# Reading a minibinder interface, variant by variant

The target is a bacterial nucleotidyltransferase substrate binding protein of the HI0074 family.

Target sequence: METLDFTALENSVYRLKEVVEKYKENEKDSIVRDSLIQRFEFTYSISLKLLRRYFMERAFFVDDINSLSFNDMVRTATRLGLLKSDLEMWTKYREMRNLTSHTYDEEVALKVAKIVPCFYEEALYLLKKFKDTK

Starting binder sequence: NEPSNAEKIAFLESLLKNEYPKLSPLIIIYATLALTILENIDDVSGYDLEDEENAPRPGETPEEHYLRLRAKRQRRANRPWRRLQIVLRAMQ

Computed backbone of the complex, before any changes:
């Protein structure tokens, strides 16, 4: 039986925790905030990649999974108990992730930074669920 | 004759609530997937409109665009439903 390899997620969640804690100590530190945003980007991307792979490993046909909209994937994952938060919150995470892909300025960076501690808790929850499924 | 969306939803809800203790992961995933799409069949907002397949086409009205995306959702619900029925029939 091939189990889901979540090493990348685990490493990313650990690194995100470090910078979340550091940022709490001084929220005016723009170097730490840049790292916080970068580690948020990585952890978000890895989380969704692994979630989609989790479903693909349990499907007859990967096309049934590859064709899922973001909304359906999140709703399905929530119903299965894999996600801590609902679609409303995951839509906010996606919006924040998209902002990091366009123009970097301090106002956007501060906005994104505010949601990252909550996202850390979501990613940690998902990691624990993957470990329980193995 | 394929059941209506409402009939499919009722069946899937019953299947997932059934205390039959050993629904396989395959059955659980496919039933949950079909149920989720059917319950939210009208929600076309989850598609990425930058993807050409999902974007409005030249000359397409907003209603025609909506109906095309909804038809896509219906097809994506019907496929896992049919595959689930094949698996369930094989268990009999």
């Amino acid at each position: 039986m091939e189990t889901l390899d979540f090493t990348a997620l685990e490493n990313s969640v650990y690194r995100l925790k470090e910078v979340v804690e550091k940022y709490k100590e001084n929220e005016k530190d723009s170097i730490v905030r840049d790292s916080l945003i970068q580690r948020f980007e990585f952890t978000y991307s890895i989380s969704l990649k692994l979630l989609r792979r989790y479903f693909m490993e349990r499907a007859f046909f990967v096309d049934d999974i590859n064709s899922l909209s973001f909304n359906d994937m999140v709703r399905t994952a929530t119903r299965l108990g894999l996600l801590k938060s609902d679609l409303e919150m995951w839509t906010k995470y996606r919006e924040m992730r998209n902002l990091t892909s366009h123009t970097y300025d301090e106002e956007v960076a501060l906005k994104v930074a505010k949601i990252v501690p909550c996202f850390y808790e979501e990613a940690l929850y998902l990691l624990k669920k993957f470990k329980d499924t193995k | 004759n394929e059941p209506s969306n409402a009939e499919k939803i009722a069946f899937l809800e019953s299947l997932l609530k059934n205390e039959y203790p050993k629904l396989s992961p395959l059955i659980i995933i496919y039933a949950t997937l079909a149920l989720t799409i059917l319950e939210n069949i009208d929600d076309v907002s989850g598609y990425d409109l930058e993807d050409e397949e999902n974007a409005p086409r030249p000359g397409e009205t907003p209603e025609e665009h909506y109906l095309r995306l909804r038809a896509k959702r219906q097809r994506r619900a019907n496929r896992p439903w049919r595959r689930l029925q094949i698996v369930l029939r094989a268990m009999q």

All structures here are computed rather than measured, so every effect on binding is a prediction.

## The charged contacts and the middle of helix 2

True or false: relative to the starting design, our first baseline, D43A/R79A would favor binding.

Prediction: False; it would disfavor binding. The binder's loop residue D43 hydrogen-bonds to target N71 and forms a salt bridge with target R75, while binder R79, on helix 3, pairs with target D63 and D64. Alanine keeps none of these bonds, which probably explains the loss, though either substitution could be responsible.

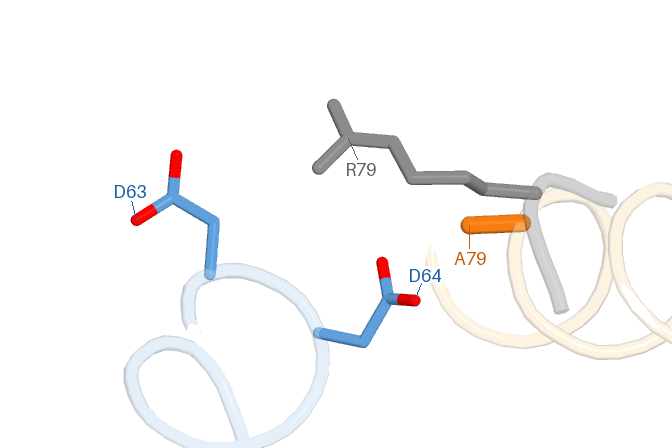
Binder R79A beside target D63 and D64, with the old side chain gray, the new one orange and target residues blue. In every panel, a dashed line is a polar contact in that particular model; the text counts only contacts that most of the models share.

Does L33H/G46H sacrifice binding strength?

Prediction: Yes, a great deal. On helix 2, L33 rests against target L68; histidine keeps that contact and reaches target D64, while binder Y30 loses its hydrogen bond to that aspartate. In the loop, H46 presses on target S69, which glycine only grazed. Polarity at a greasy site or crowding in the loop could be the cause.

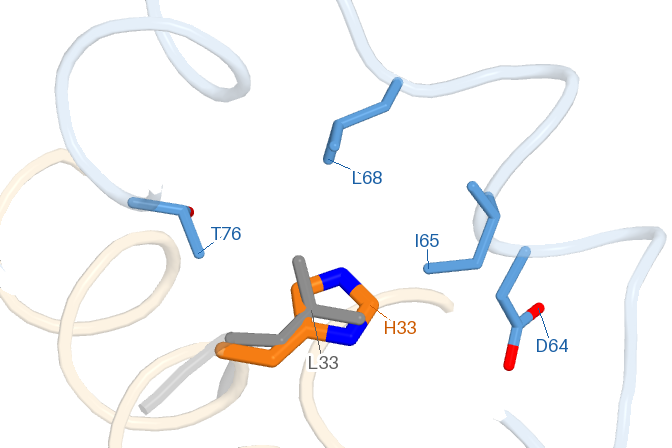
L33H among target D64, I65, L68 and T76.

## Helix 3 and its neighbors on helix 2

What is the expected binding outcome of R83F?

Prediction: Probably improved binding. On helix 3, R83 touches target F61 and forms a salt bridge with target D64. Phenylalanine gives up the bridge but lies against both F60 and F61 in a target loop, suggesting that aromatic packing is worth more here than the charge pair. R83F joins the baseline.

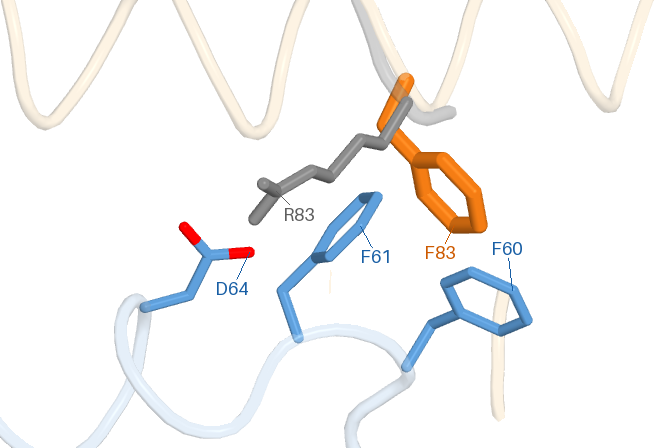
R83F with target F60, F61 and D64.

Could you tell me whether T36Q/R76H is likely to hurt the interaction?

Prediction: No, it probably stays the same. On helix 2, T36 touches target R75; glutamine adds hydrogen bonds to target T76 and the backbone of target D72. On helix 3, H76 hydrogen-bonds to target S67 but lacks arginine's salt bridge to target D63. Gains and losses may cancel, and neither substitution is kept.

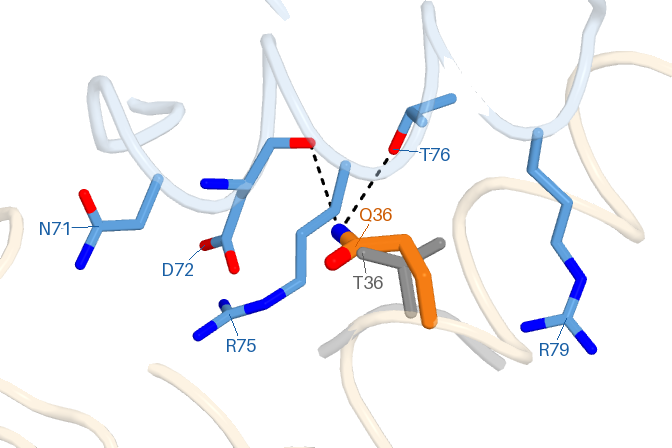
T36Q with target D72, R75 and T76.

Tighter or looser binding after R76K/F83R?

Prediction: Looser. Arginine at 83 recovers its bridge to target D64 but leaves target F60. K76 hydrogen-bonds to target S67, yet binder positions 76 and 79 both lose their bridges to target D63. Undoing R83F probably accounts for at least part of the decline.

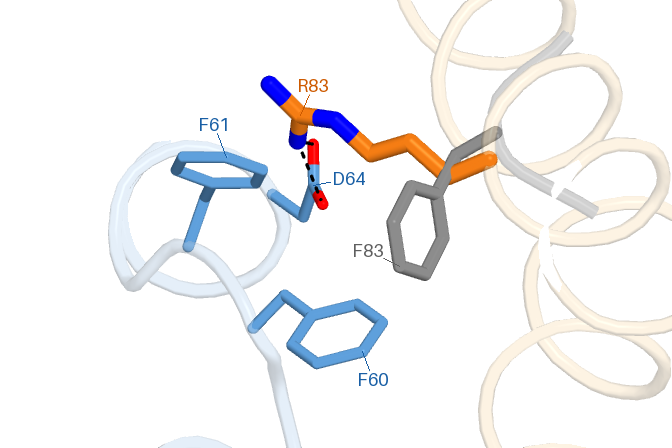
F83R beside target F60, F61 and D64.

## Along the face of helix 2

True or false: T32D/R73K would bind better than the baseline.

Prediction: False; it would bind less well. T32 nestles against target T76, R79 and L80. Aspartate gains a salt bridge with target R79 but loses the threonine contact, while K73 on helix 3 preserves arginine's bridge to target D72. Placing a charge beside the target's leucine may cost more than the new bridge repays.

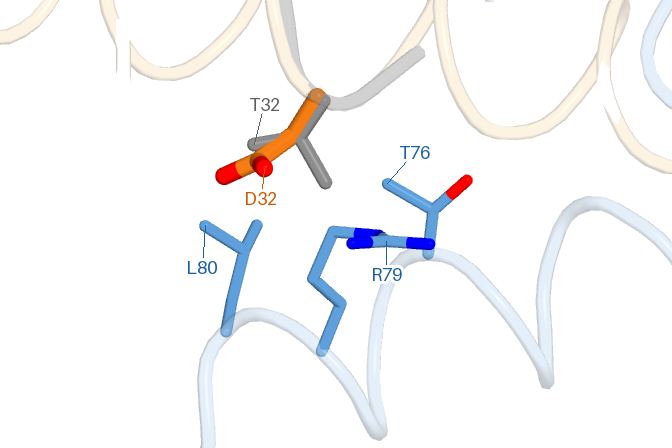
T32D with target T76, R79 and L80.

Does I29Q/Y30F sacrifice binding strength?

Prediction: No, strength is preserved. Position 29 shifts from target F55 and R58 to target F60 and L80. Without tyrosine's hydroxyl, F30 loses hydrogen bonds to target D64 and the backbone of target F60 and F61, and simply leans on F60. Those bonds appear replaceable, but the baseline stands.

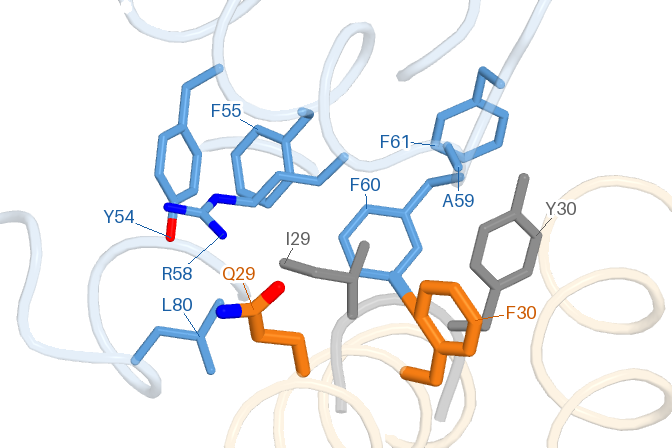
I29Q/Y30F near target F55, R58, F60, F61 and L80.

What should we expect from T36V/F83K?

Prediction: Probably unchanged binding. Valine keeps threonine's contact with target R75 and adds target D72 and T76. Lysine at 83 loses target F61 but still touches target F60, as binder Y30 and V87 now do. Better packing at 36 may offset the missing ring. The pair is not carried forward.

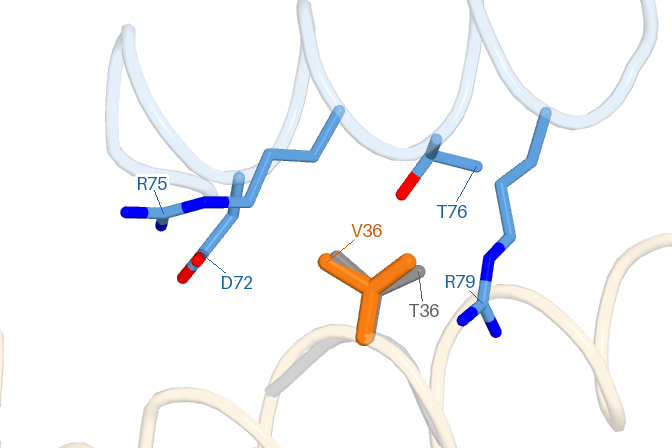
T36V with target D72, R75, T76 and R79.

Would you say L33N/Y47Q is likely to hurt the interaction?

Prediction: Yes, it likely hurts it badly. L33 sits against target L68 and the loop's Y47 against target S69, but their polar replacements scarcely reach the surface. Binder Y30 also loses hold of target D64. This second large loss with a polar residue at 33 suggests a need for hydrophobic packing, although neither variant isolates that position.

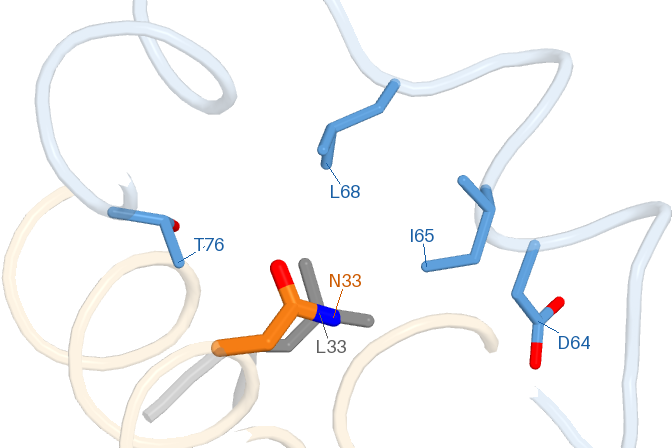
L33N among target D64, I65, L68 and T76.

Tighter or looser after I29V/R73N?

Prediction: Looser. The smaller valine keeps target R58 but loses target F55. Asparagine at 73, short and neutral, cannot replace arginine's salt bridge to target D72. Since other variants lose the F55 contact without a net penalty, the missing bridge is the likelier cause.

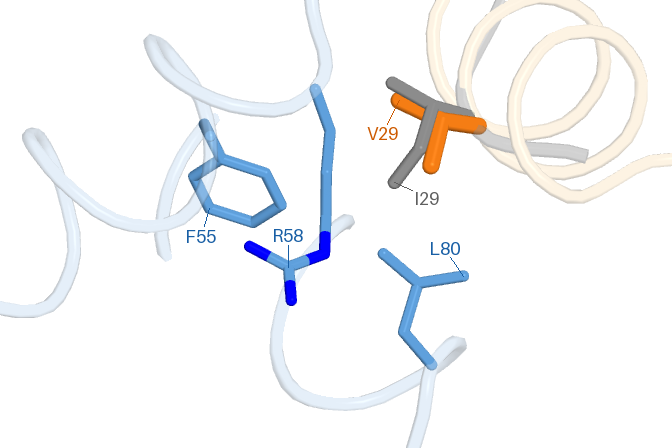
I29V with target F55, R58 and L80.

True or false: I29Q/N40F would favor binding over the baseline.

Prediction: False; binding would be about the same. Q29 keeps isoleucine's contacts with target F55 and R58 and hydrogen-bonds to their backbone. Farther along helix 2, F40 still lies against target R75 but lacks asparagine's hydrogen bond to it. The trades seem to balance, and the baseline is retained.

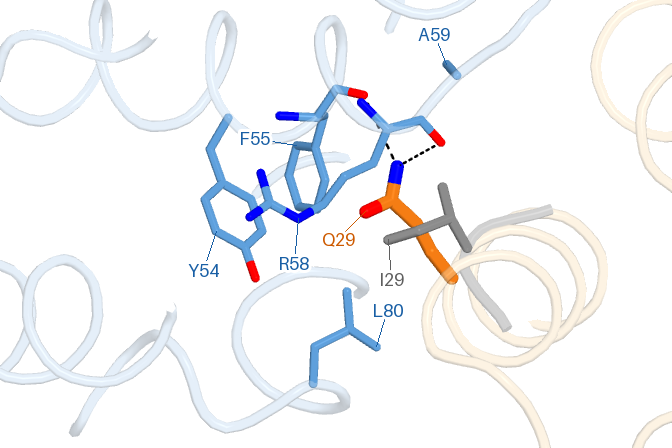
I29Q near target Y54, F55, R58, A59 and L80.

Does T36V/R76I sacrifice binding strength?

Prediction: No, strength improves. Valine swaps threonine's hydroxyl for a methyl and touches target D72 as well as R75. I76 stays against target S67, although binder positions 76 and 79 lose their bridges to target D63. Nonpolar groups may be cheaper to bury here, since they shed water more readily, but the credit cannot be divided. Both join R83F in the baseline.

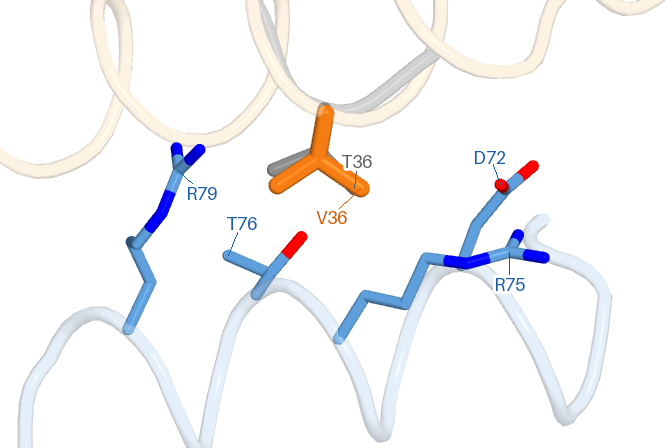
T36V beside target D72, R75, T76 and R79.

## Around target R75 and the F60–F61 loop

What is the expected outcome of I29K/D43F?

Prediction: Probably greatly diminished binding. In the baseline, I29 touches target R58, and D43 bonds to target N71 and R75. The variant cannot be placed reliably on the target, so its contacts are unknown. Plausibly, lysine is repelled by target R58, while phenylalanine cannot supply the loop's polar bonds.

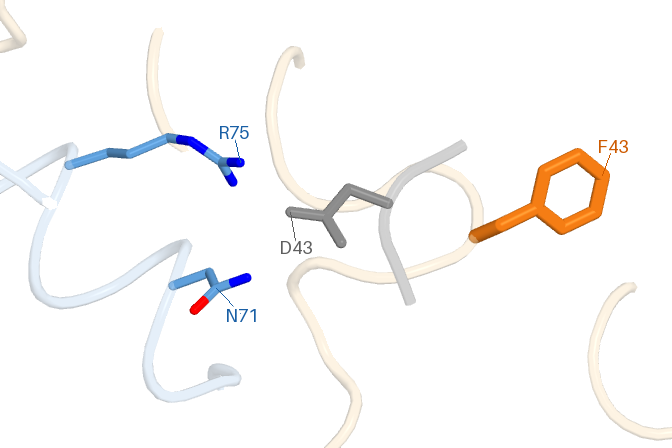
D43F laid onto the baseline's pose, beside target N71 and R75.

Could you say whether N40E is likely to hurt the interaction?

Prediction: No, it probably stays the same. Asparagine and glutamate both rest against target R75. An acid beside an arginine might seem an easy gain, but no salt bridge appears in the model. The baseline keeps N40.

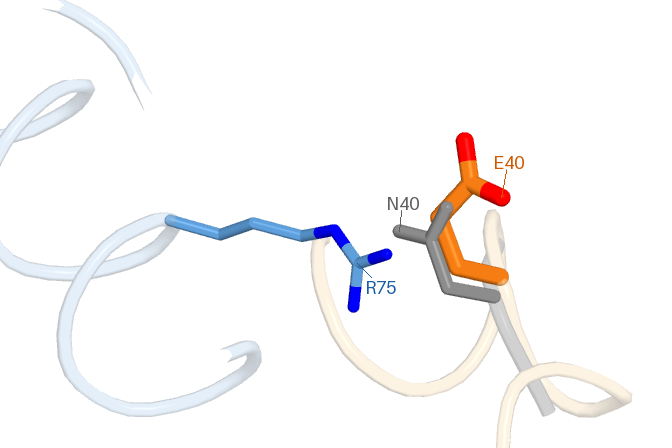
N40E next to target R75.

Tighter or looser binding after Y30T/P80M?

Prediction: Tighter. Threonine gives up tyrosine's packing against target A59 and F60, along with its hydrogen bonds to the target backbone, and settles against target F61. On helix 3, methionine also reaches F61, where proline had no steady contact, and binder L26 takes up target A59 and F60. Together the substitutions seem to enclose the aromatic loop better, and both enter the baseline.

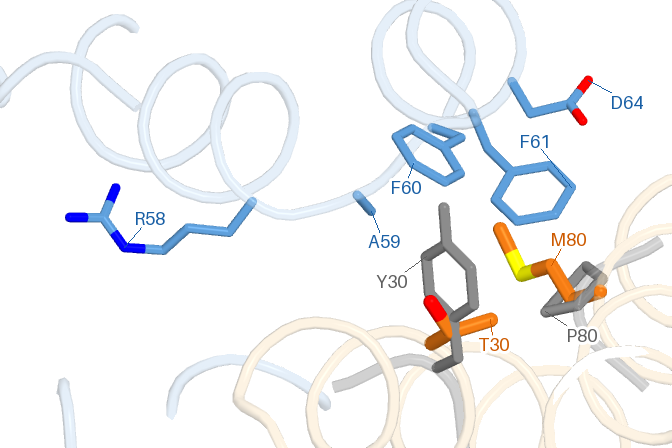
Y30T/P80M with target R58, A59, F60, F61 and D64.

## The start of helix 2 and the flanking salt bridges

True or false: I29T/R73K would improve on this baseline.

Prediction: False; binding would be essentially unaffected. Threonine keeps isoleucine's contact with target R58 and adds target F55. Lysine retains the bridge to target D72 without arginine's close approach to target R75, so either positive side chain seems adequate. Neither substitution is adopted.

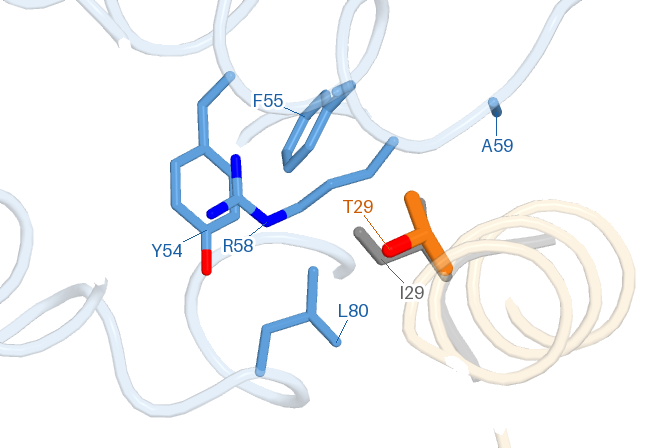
I29T near target Y54, F55, R58, A59 and L80.

Does L26Q/R73K give up any binding strength?

Prediction: No, strength is preserved. L26 touches target A59 and F60, whereas glutamine keeps only F60; K73 again pairs with target D72. The baseline stays, and this repeated tolerance of lysine points to T32D as the likelier liability in T32D/R73K.

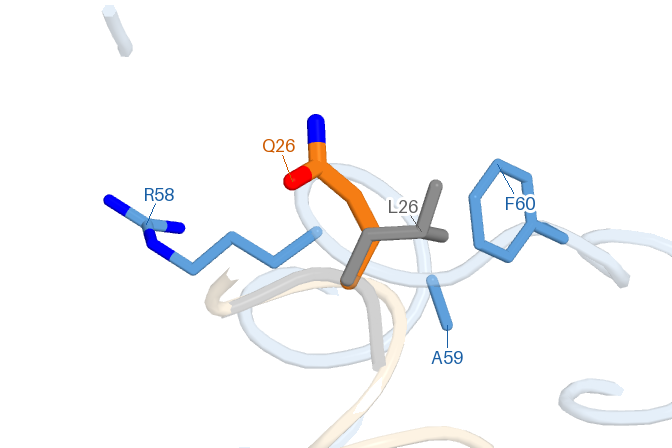
L26Q with target R58, A59 and F60.

What binding outcome do we expect from L26W/D43Y?

Prediction: Probably diminished binding. Tryptophan keeps target F60 and trades target A59 for R58. Tyrosine at 43 only brushes target R75, losing both the salt bridge and the hydrogen bond to target N71. Every variant lacking D43 fares worse, which implicates that loss, though each carries a second substitution.

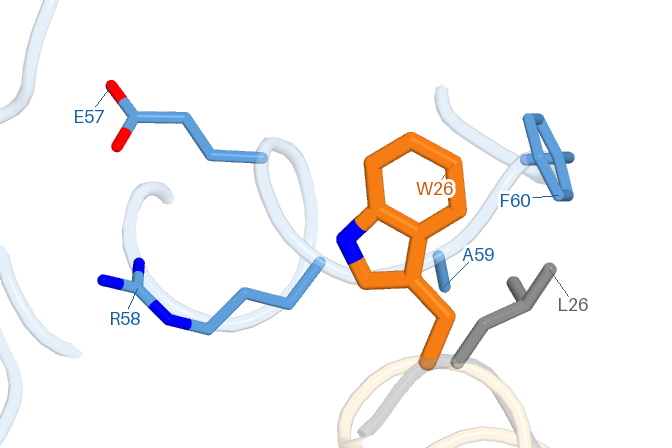
L26W beside target E57, R58, A59 and F60.

Would you expect L26R/L33I to hurt the interaction?

Prediction: No, it probably stays the same. Arginine at 26 exchanges target A59 for R58 while staying on target F60. I33 preserves leucine's contacts with target I65 and T76 and adds target L68, consistent with a site that accepts either branched hydrocarbon. The baseline is unchanged.

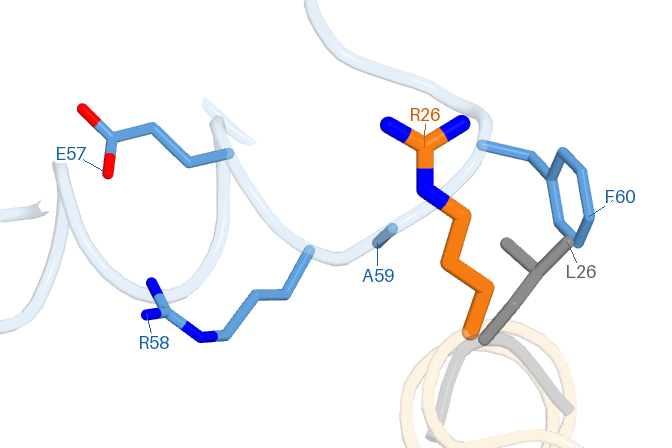
L26R with target E57, R58, A59 and F60.

## The whole interface

The best design carries Y30T/T36V/R76I/P80M/R83F and is predicted to bind far better than the start.

Final binder sequence: NEPSNAEKIAFLESLLKNEYPKLSPLIIITATLALVILENIDDVSGYDLEDEENAPRPGETPEEHYLRLRAKRQRIANRMWRFLQIVLRAMQ

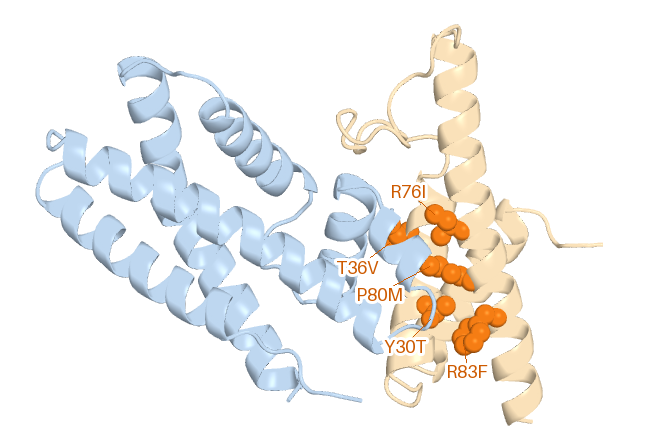
The final complex, with the target pale blue, the binder pale orange and side chains that differ from the start as orange spheres.

What does this target want from a binder? The predictions favor a largely nonpolar face bordered by charge pairs. Target F60 and F61 are best covered by an aromatic ring at binder position 83, the only gain traced to a single substitution, together with the T30 and M80 pair. On helix 2, the models favor leucine or isoleucine at 33 and neutral threonine at 32, near target T76, and they prefer valine at 36 combined with isoleucine at 76 on helix 3.

Around that face, they favor aspartate at 43 for target N71 and R75, and arginine or lysine at 73 for target D72. The best design also retains the loop's G46 and Y47, the bridge from binder R79 to target D64, and an untested one from binder E39 to target R79. Binder positions 26, 29 and 40 accept several side chains without a predicted gain.

The changes to avoid, inferred from paired substitutions, are a polar residue at 33, an acid at 32, loss of the positive charge at 73 and loss of the aspartate at 43.